# Shaping an antibody Fv against BAIAP2-like protein 1

The target is a segment of brain-specific angiogenesis inhibitor 1-associated protein 2-like protein 1: GSHMKKQKVKTIFPHTAGSNKTLLSFAQGDVITLLIPEEKDGWLYGEHDVSKARGWFPSSYTKLLEE

The starting binder is an antibody Fv: VH: EVQLVESGGGLVQPGGSLRLSCAASGYTFTDYDINWVRQAPGKGLEWVGWIDPENGETTYAADFKRRFTFSLDTSKSTAYLQMNSLRAEDTAVYYCAKELPSESVPGIWLDVWGQGTLVTVSS VL: DIQMTQSPSSLSASVGDRVTITCSASQDIYKFLNWYQQKPGKAPKVLIYFASHLESGVPSRFSGSGSGTDFTLTISSLQPEDFATYYCQQAWDAPYTFGQGTKVEIK

Here is the predicted structure of the unmutated complex.
Amino acid sequence: GSHMKKQKVKTIFPHTAGSNKTLLSFAQGDVITLLIPEEKDGWLYGEHDVSKARGWFPSSYTKLLEE
Amino acid sequence: EVQLVESGGGLVQPGGSLRLSCAASGYTFTDYDINWVRQAPGKGLEWVGWIDPENGETTYAADFKRRFTFSLDTSKSTAYLQMNSLRAEDTAVYYCAKELPSESVPGIWLDVWGQGTLVTVSS
Amino acid sequence: DIQMTQSPSSLSASVGDRVTITCSASQDIYKFLNWYQQKPGKAPKVLIYFASHLESGVPSRFSGSGSGTDFTLTISSLQPEDFATYYCQQAWDAPYTFGQGTKVEIK
């Protein structure tokens, strides 16, 4: 049987969380592993592949990585 | 049961100092930020700032930055607000409140508040 | 700082009325907007978070809507226990400012 893979996105703009600690910061070109299956009101939740930080980010700042 | 209890309010002269306590119980103290909010008599809510009990990080609203200092005693699950150079306009009920981030949507709010402690700055 | 402006500052209504309170932000805060209820002599209590999500235990007659800069709290059928002051708070960027409040009085 197949095992479901976690989807990844690549950032196409930088995002700085500022003071809101629930948000994920990233530079352009970073890779984020999605930790939820679907976006919520235009937001995704994921883990940064390098820093391992987790947080919410705008889906519009990213694109799905092709497998 | 999650509870926050403020104490340390009272009457103080202008120019004086006072330290408020916020004792937390019923949850893991280091998991959530503590916010301080005040309310002058008959007025609205004013955000003072927050402290992260995990790493000691703080943010203050600009008006309080030089006169108010947040601190912690994690062994007592207690946050403190040190107020210096107090003025009559600092007269207010001071609340501490626990932040809660949502797990299902992006959102953060103050889910548990203490009862408040009154600070009166008067000659 | 992000300024939050509530309207009206006060209102009187009868039990059973539909009540609407608005909150406007000085800049885009997306949906990072909370609503609190405060009864006289008590600490505030959260009603709505992320613009439209009802906190556990809050009656379904309360609802929130809006995004961007304009937000609304609605009480579909006002009850005597809803006599209180209501505050919005933005949670987008510190300082996490509150609106000035809306006092709701029961006729």
């Amino acid at each position: 049987g197949s095992h479901m893979k976690k989807q990844k996105v690549k950032t196409i703009f930088p995002h700085t969380a500022g003071s809101n600690k629930t948000l994920l910061s990233f530079a352009q070109g970073d890779v984020i592993t999605l930790l939820i299956p679907e976006e919520k009101d235009g937001w995704l939740y994921g883990e940064h592949d390098v820093s391992k930080a987790r947080g919410w980010f705008p889906s519009s700042y990213t694109k799905l990585l092709e497998e | 049961e999650v509870q926050l209890v403020e104490s340390g309010g009272g009457l103080v002269q202008p120019g004086g100092s006072l330290r408020l306590s916020c004792a937390a119980s019923g949850y893991t103290f280091t998991d959530y930020d503590i916010n301080w909010v005040r309310q002058a008599p008959g007025k609205g809510l004013e955000w003072v700032g927050w402290i992260d009990p995990e790493n000691g990080e703080t943010t203050y609203a600009a008006d309080f930055k030089r006169r108010f200092t947040f601190s912690l005693d994690t062994s007592k699950s207690t946050a403190y607000l040190q107020m210096n150079s107090l003025r009559a306009e600092d007269t207010a009920v001071y609340y501490c409140a626990k932040e809660l981030p949502s797990e299902s949507v992006p959102g953060i709010w103050l889910d548990v508040w203490g009862q408040g402690t009154l600070v009166t700055v008067s000659s | 700082d992000i300024q939050m402006t509530q309207s009206p500052s006060s209102l009187s209504a009868s039990v059973g009325d539909r009540v609407t309170i608005t909150c406007s932000a000085s800049q885009d805060i997306y949906k990072f907007l909370n609503w609190y209820q405060q009864k006289p002599g008590k600490a505030p209590k959260v009603l709505i978070y992320f613009a439209s999500h009802l906190e556990s235990g809050v009656p379904s007659r309360f609802s929130g809507s809006g995004s961007g800069t304009d937000f609304t709290l609605t009480i579909s059928s006002l009850q005597p226990e809803d006599f209180a002051t209501y505050y919005c708070q933005q949670a987008w960027d510190a300082p996490y400012t509150f609106g000035q409040g809306t006092k709701v009085e029961i006729k």

The site combines a loop running from H15 to L23, further loop residues I36, K40, D41 and Y61, and strand residues W43, Y45 and W56. Binder residues are marked VH or VL and numbered sequentially along each chain; unmarked residues belong to the target. Every structure and binding outcome here is computed, and none has been measured.

## 1. VL Y30S/F50L

VL Y30 rests against W43, and VL F50 against D41. What happens when both rings give way to smaller side chains?

Prediction: The effect is neutral, and the starting design remains the current lead. Serine and leucine only graze those partners, so the rings seem dispensable at this stage.

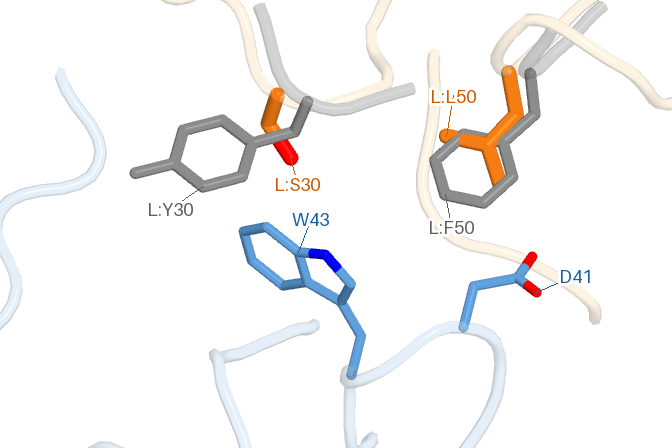
VL Y30S/F50L beside D41 and W43, with old side chains gray, new ones orange and target residues blue. Each close-up shows one of several predicted models, with close polar atoms joined by dashes; the text counts only contacts that most of the models share.

## 2. VH V105W with VL A91S

VH V105 hardly reaches K40 and W56, while VL A91 makes a backbone hydrogen bond to N20. How does this pair fare?

Prediction: The effect is strongly positive, and the mutant becomes the current lead. The tryptophan lies against K40 and D41, the serine keeps the backbone bond, and VL Y30 gains a hydrogen bond to Y61. The large ring plausibly covers surface that valine missed, but neither replacement is tested alone.

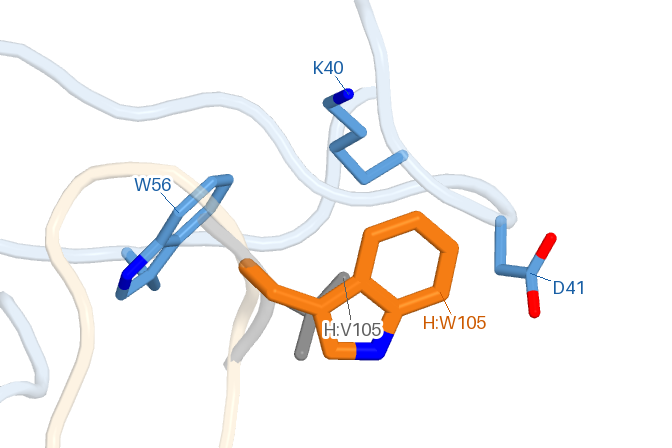
VH V105W with K40, D41 and W56.

## 3. VH W50E with VL W92T

VH W50 leans on K21. VL W92 contacts H15, A17, G18, L23 and W43, and its backbone bonds to those of S19 and N20. What do polar replacements do here?

Prediction: A large negative effect follows. Glutamate only brushes K21 despite its complementary charge, and threonine scarcely meets S19 and N20. The VL Y30 bond to Y61 also goes. Lost aromatic surface is the likely cost, though the two replacements cannot be separated.

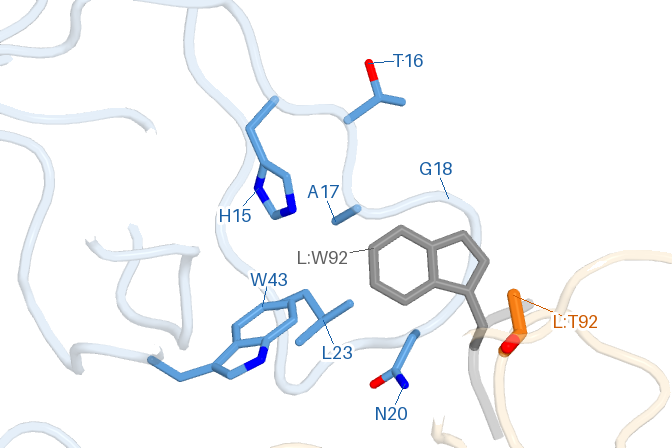
VL W92T with the H15–L23 loop and W43.

## 4. VH E103F

VH E103, in CDR-H3, sits at the fringe of I36, Y45 and W56. Does a ring make a difference?

Prediction: The effect is negligible, so glutamate stays. Phenylalanine settles against Y45, but this peripheral contact apparently adds little.

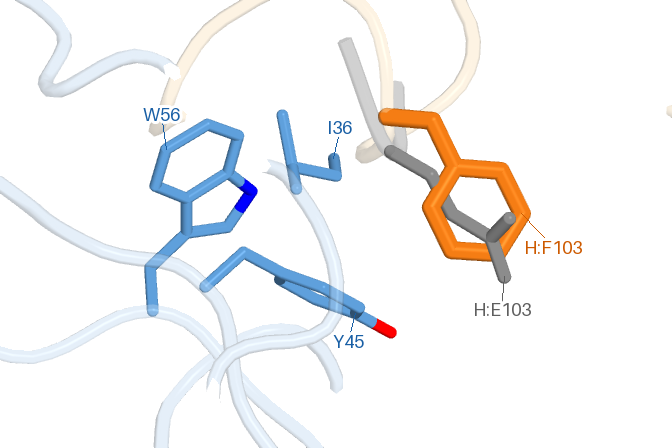
VH E103F with I36, Y45 and W56.

## 5. VH W105F

VH W105 covers K40 and D41. How does a smaller aromatic compare?

Prediction: The effect is positive, and phenylalanine is carried forward. It keeps the K40 contact while giving up D41. The compact ring may fit the lysine's hydrocarbon stem more comfortably, although the contacts alone do not explain the gain.

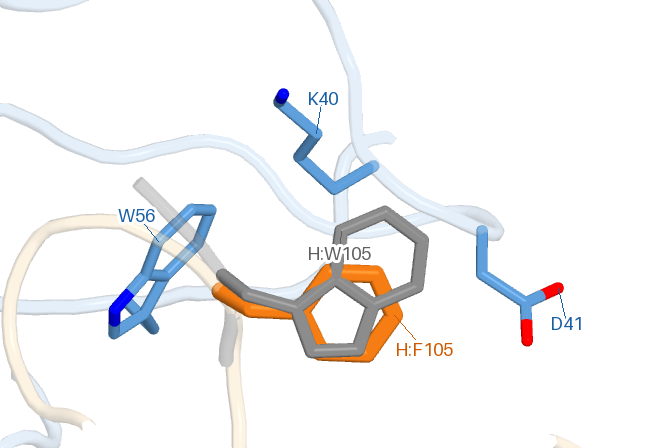
VH W105F with K40, D41 and W56.

## 6. VL F50N/W92N

VL F50 now touches both D41 and W43, and VL W92 spans the H15–L23 loop and W43. What does asparagine do in both places?

Prediction: The effect is sharply negative. The mutant cannot be placed on the target with confidence, so its contacts are unknown. Removing both rings around W43 probably strips away too much nonpolar surface.

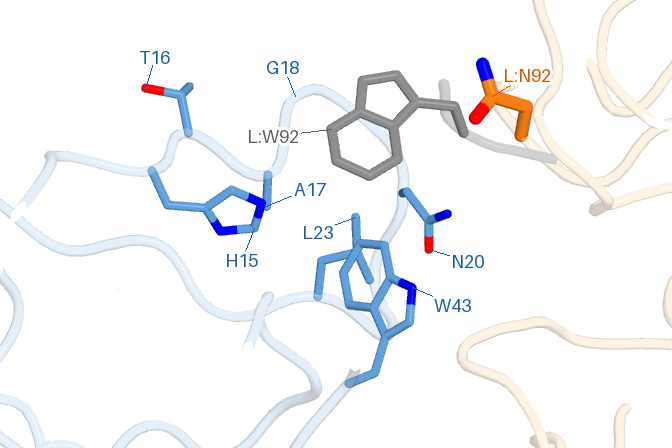
VL W92N with the H15–L23 loop and W43.

## 7. VL A94Y

VL A94, in CDR-L3, hydrogen-bonds to S19 through its backbone. What changes with tyrosine?

Prediction: A positive effect makes this the current lead. Tyrosine preserves that bond, lies along S19 and N20, and hydrogen-bonds to the K21 backbone. A ring tipped with a hydroxyl seems well suited to a loop offering both surface and exposed backbone.

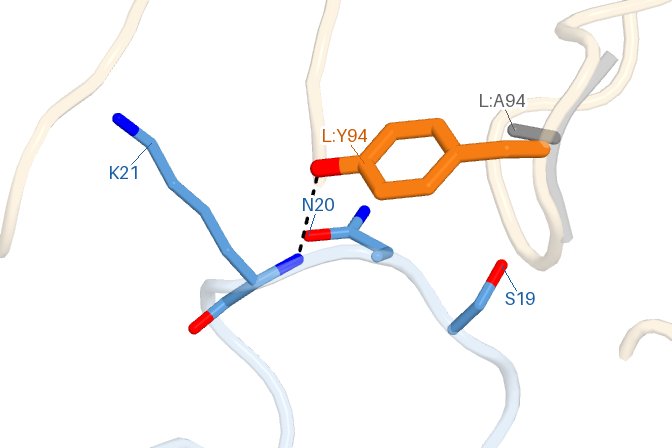
VL A94Y with S19, N20 and K21.

## 8. VH F105I

VH F105 rests on K40. How does a branched aliphatic side chain compare?

Prediction: The effect is negative. Isoleucine leaves K40 and only skims W56. The salt bridge from VL K31 to D41 disappears, as does the VL W92 contact with H15. Since valine also made little contact, this position appears to need a ring's reach and flat face.

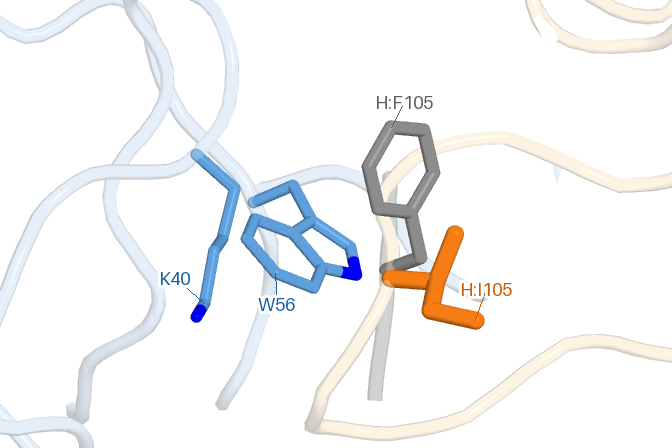
VH F105I with K40 and W56.

## 9. VH E103D with VL W92Y

In the current lead, VH E103 lies against Y45, and VL W92 still spans the loop and W43. What follows from two conservative replacements?

Prediction: Together they have a negative effect. Aspartate keeps Y45. Tyrosine holds A17, G18 and L23 and bonds to the G18 backbone, but loses H15 and W43. That suggests tryptophan's breadth matters, though the aspartate may contribute.

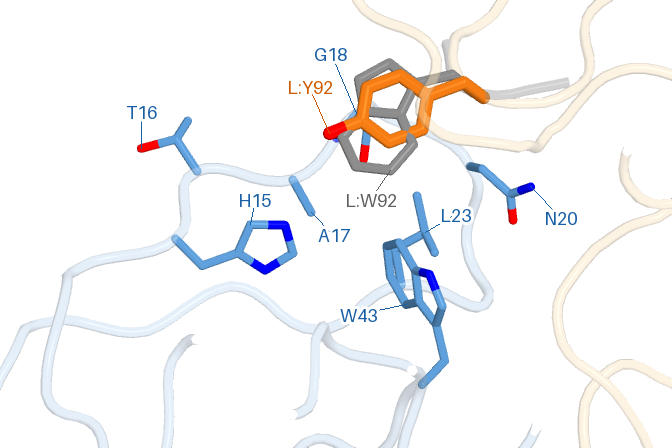
VL W92Y with the H15–L23 loop and W43.

## 10. VH S104W/F105I

VH S104 is in marginal contact with K40 and W56, and VH F105 sits on K40. What if the ring moves one position earlier?

Prediction: The effect is negative. Tryptophan engages no more than serine did, isoleucine again misses K40, and the VL K31 salt bridge is lost. This resembles VH F105I alone, so a neighboring ring does not seem to compensate.

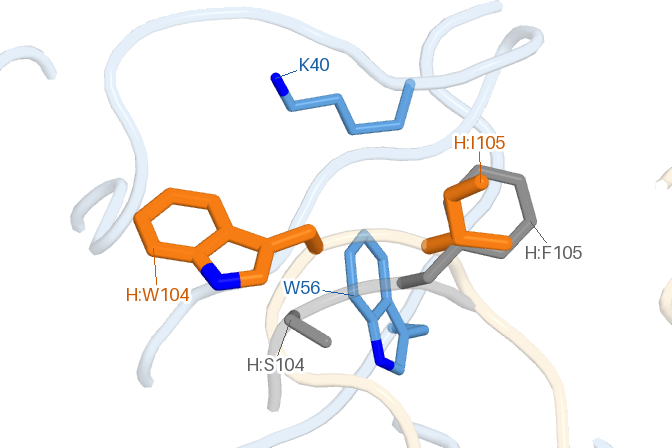
VH S104W/F105I with K40 and W56.

## 11. VH E57D

VH E57, in CDR-H2, just reaches K21. Does shortening the acid matter?

Prediction: The effect is neutral, and the current lead stands. Aspartate has no consistent target contact, but there was probably little to lose.

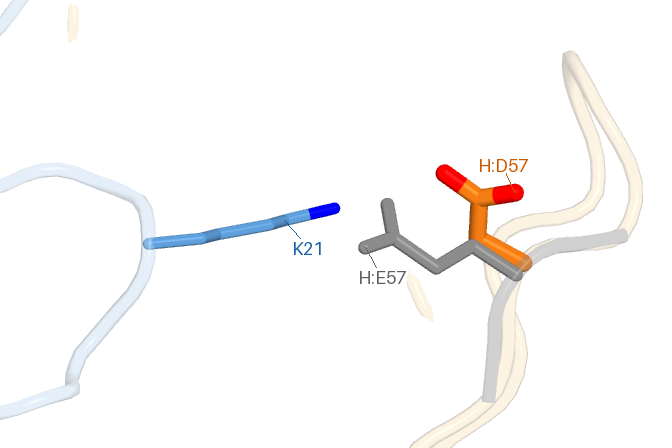
VH E57D with K21.

## 12. VH P106G

VH P106 nestles against K40, W43 and W56. What does glycine do to this part of CDR-H3?

Prediction: The effect is strongly negative. Glycine retains only faint contact with K40 and W56, and the links from VL Y30 to Y61 and VL K31 to D41 both vanish. Proline likely supplies a ring for the tryptophans to enclose while also stiffening the binder's loop.

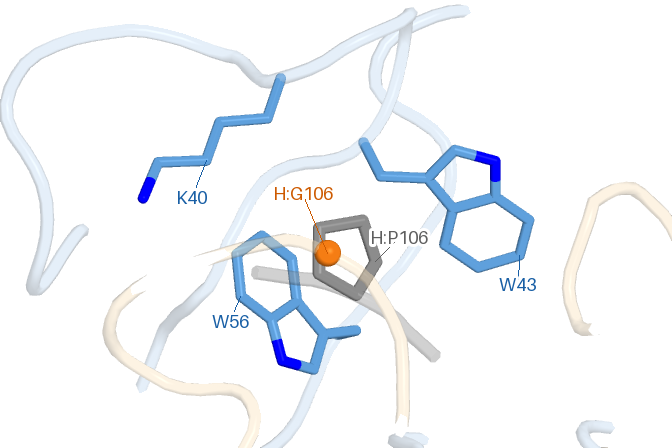
VH P106G with K40, W43 and W56.

## 13. VL F50S

VL F50, in CDR-L2, contacts D41 and W43. How does a small polar residue fare?

Prediction: The effect is negative. Serine hardly meets D41 and loses W43. VH F105 and VL H53 move against D41 and VH S104 bonds to K40, without making up the difference. Nonpolar bulk seems useful here, which could explain why leucine was tolerated in the earlier paired mutant.

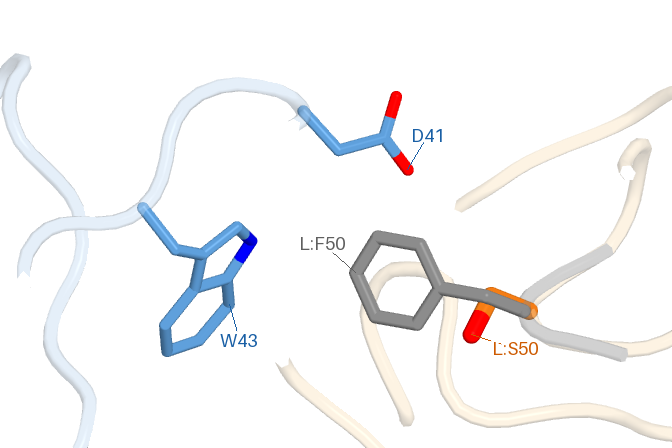
VL F50S with D41 and W43.

## 14. VH D33W

VH D33, in CDR-H1, forms a salt bridge with K21. What comes of trading charge for a large ring?

Prediction: The negative effect is large. Tryptophan contacts T22, but the K21 bridges from both VH D33 and VH D52 are lost, along with the VL K31 bridge to D41. VH E57 picks up K21 instead. The bulky ring probably disrupts the acidic pocket holding this lysine.

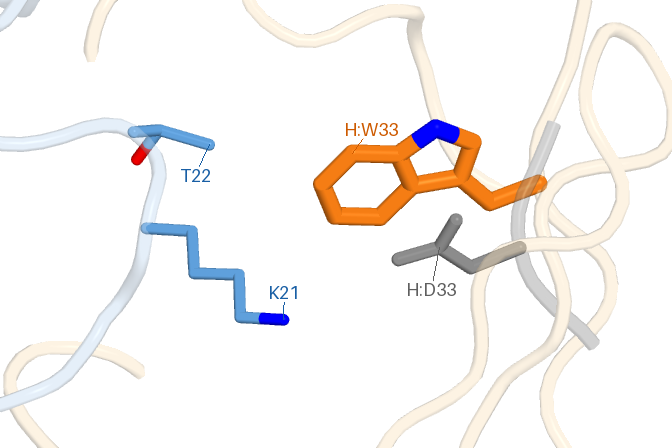
VH D33W with K21 and T22.

## 15. VH S104E

VH S104 lies at the edge of K40 and W56. Does an acid near the lysine change anything?

Prediction: The effect is essentially nil, so serine stays. Glutamate remains just as peripheral and forms no salt bridge, suggesting that this side chain has little access to the target.

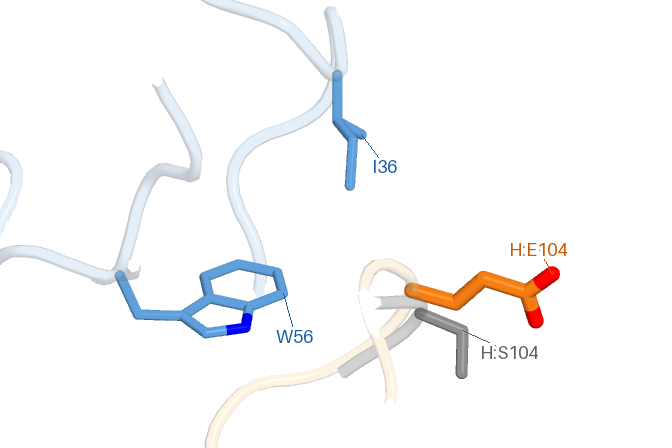
VH S104E with I36 and W56.

## What the target wants

The best design is mutant 7, carrying VH V105F and VL A91S/A94Y. Its interface is modelled with confidence, and its predicted binding is far better than that of the start.

Final sequence: VH: EVQLVESGGGLVQPGGSLRLSCAASGYTFTDYDINWVRQAPGKGLEWVGWIDPENGETTYAADFKRRFTFSLDTSKSTAYLQMNSLRAEDTAVYYCAKELPSESFPGIWLDVWGQGTLVTVSS VL: DIQMTQSPSSLSASVGDRVTITCSASQDIYKFLNWYQQKPGKAPKVLIYFASHLESGVPSRFSGSGSGTDFTLTISSLQPEDFATYYCQQSWDYPYTFGQGTKVEIK

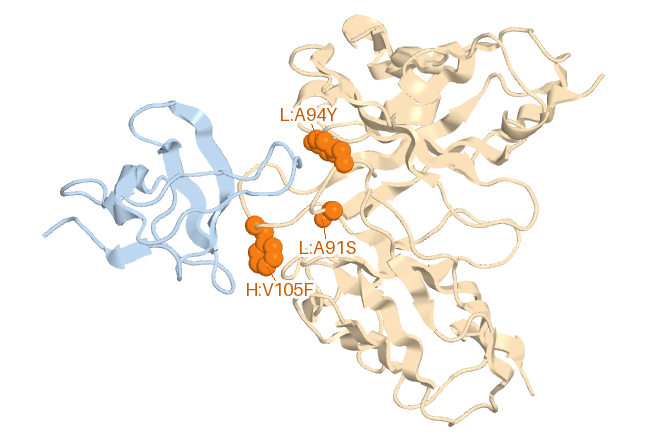
The final complex, with the target pale blue, the binder pale orange and side chains that differ from the start as orange spheres.

The predictions favor rings around the target's tryptophans: VH P106 against W43 and W56, with VL F50 and VL W92 also meeting W43. Beside K40, VH position 105 does best with phenylalanine, ahead of tryptophan or isoleucine. Along the H15–L23 loop, they favor broad coverage from VL W92 and the packing and hydrogen bonding of VL Y94. Charge pairing completes the interface, with VH D33 and VH D52 holding K21 beside VH W50, and VL K31 facing D41.

The predictions disfavor glycine at VH 106, a bulky ring in place of VH D33 and serine at VL 50, and every mutant that replaces VL W92 fares worse. The replacements tried singly at VH 57, 103 and 104 offer no predicted gain.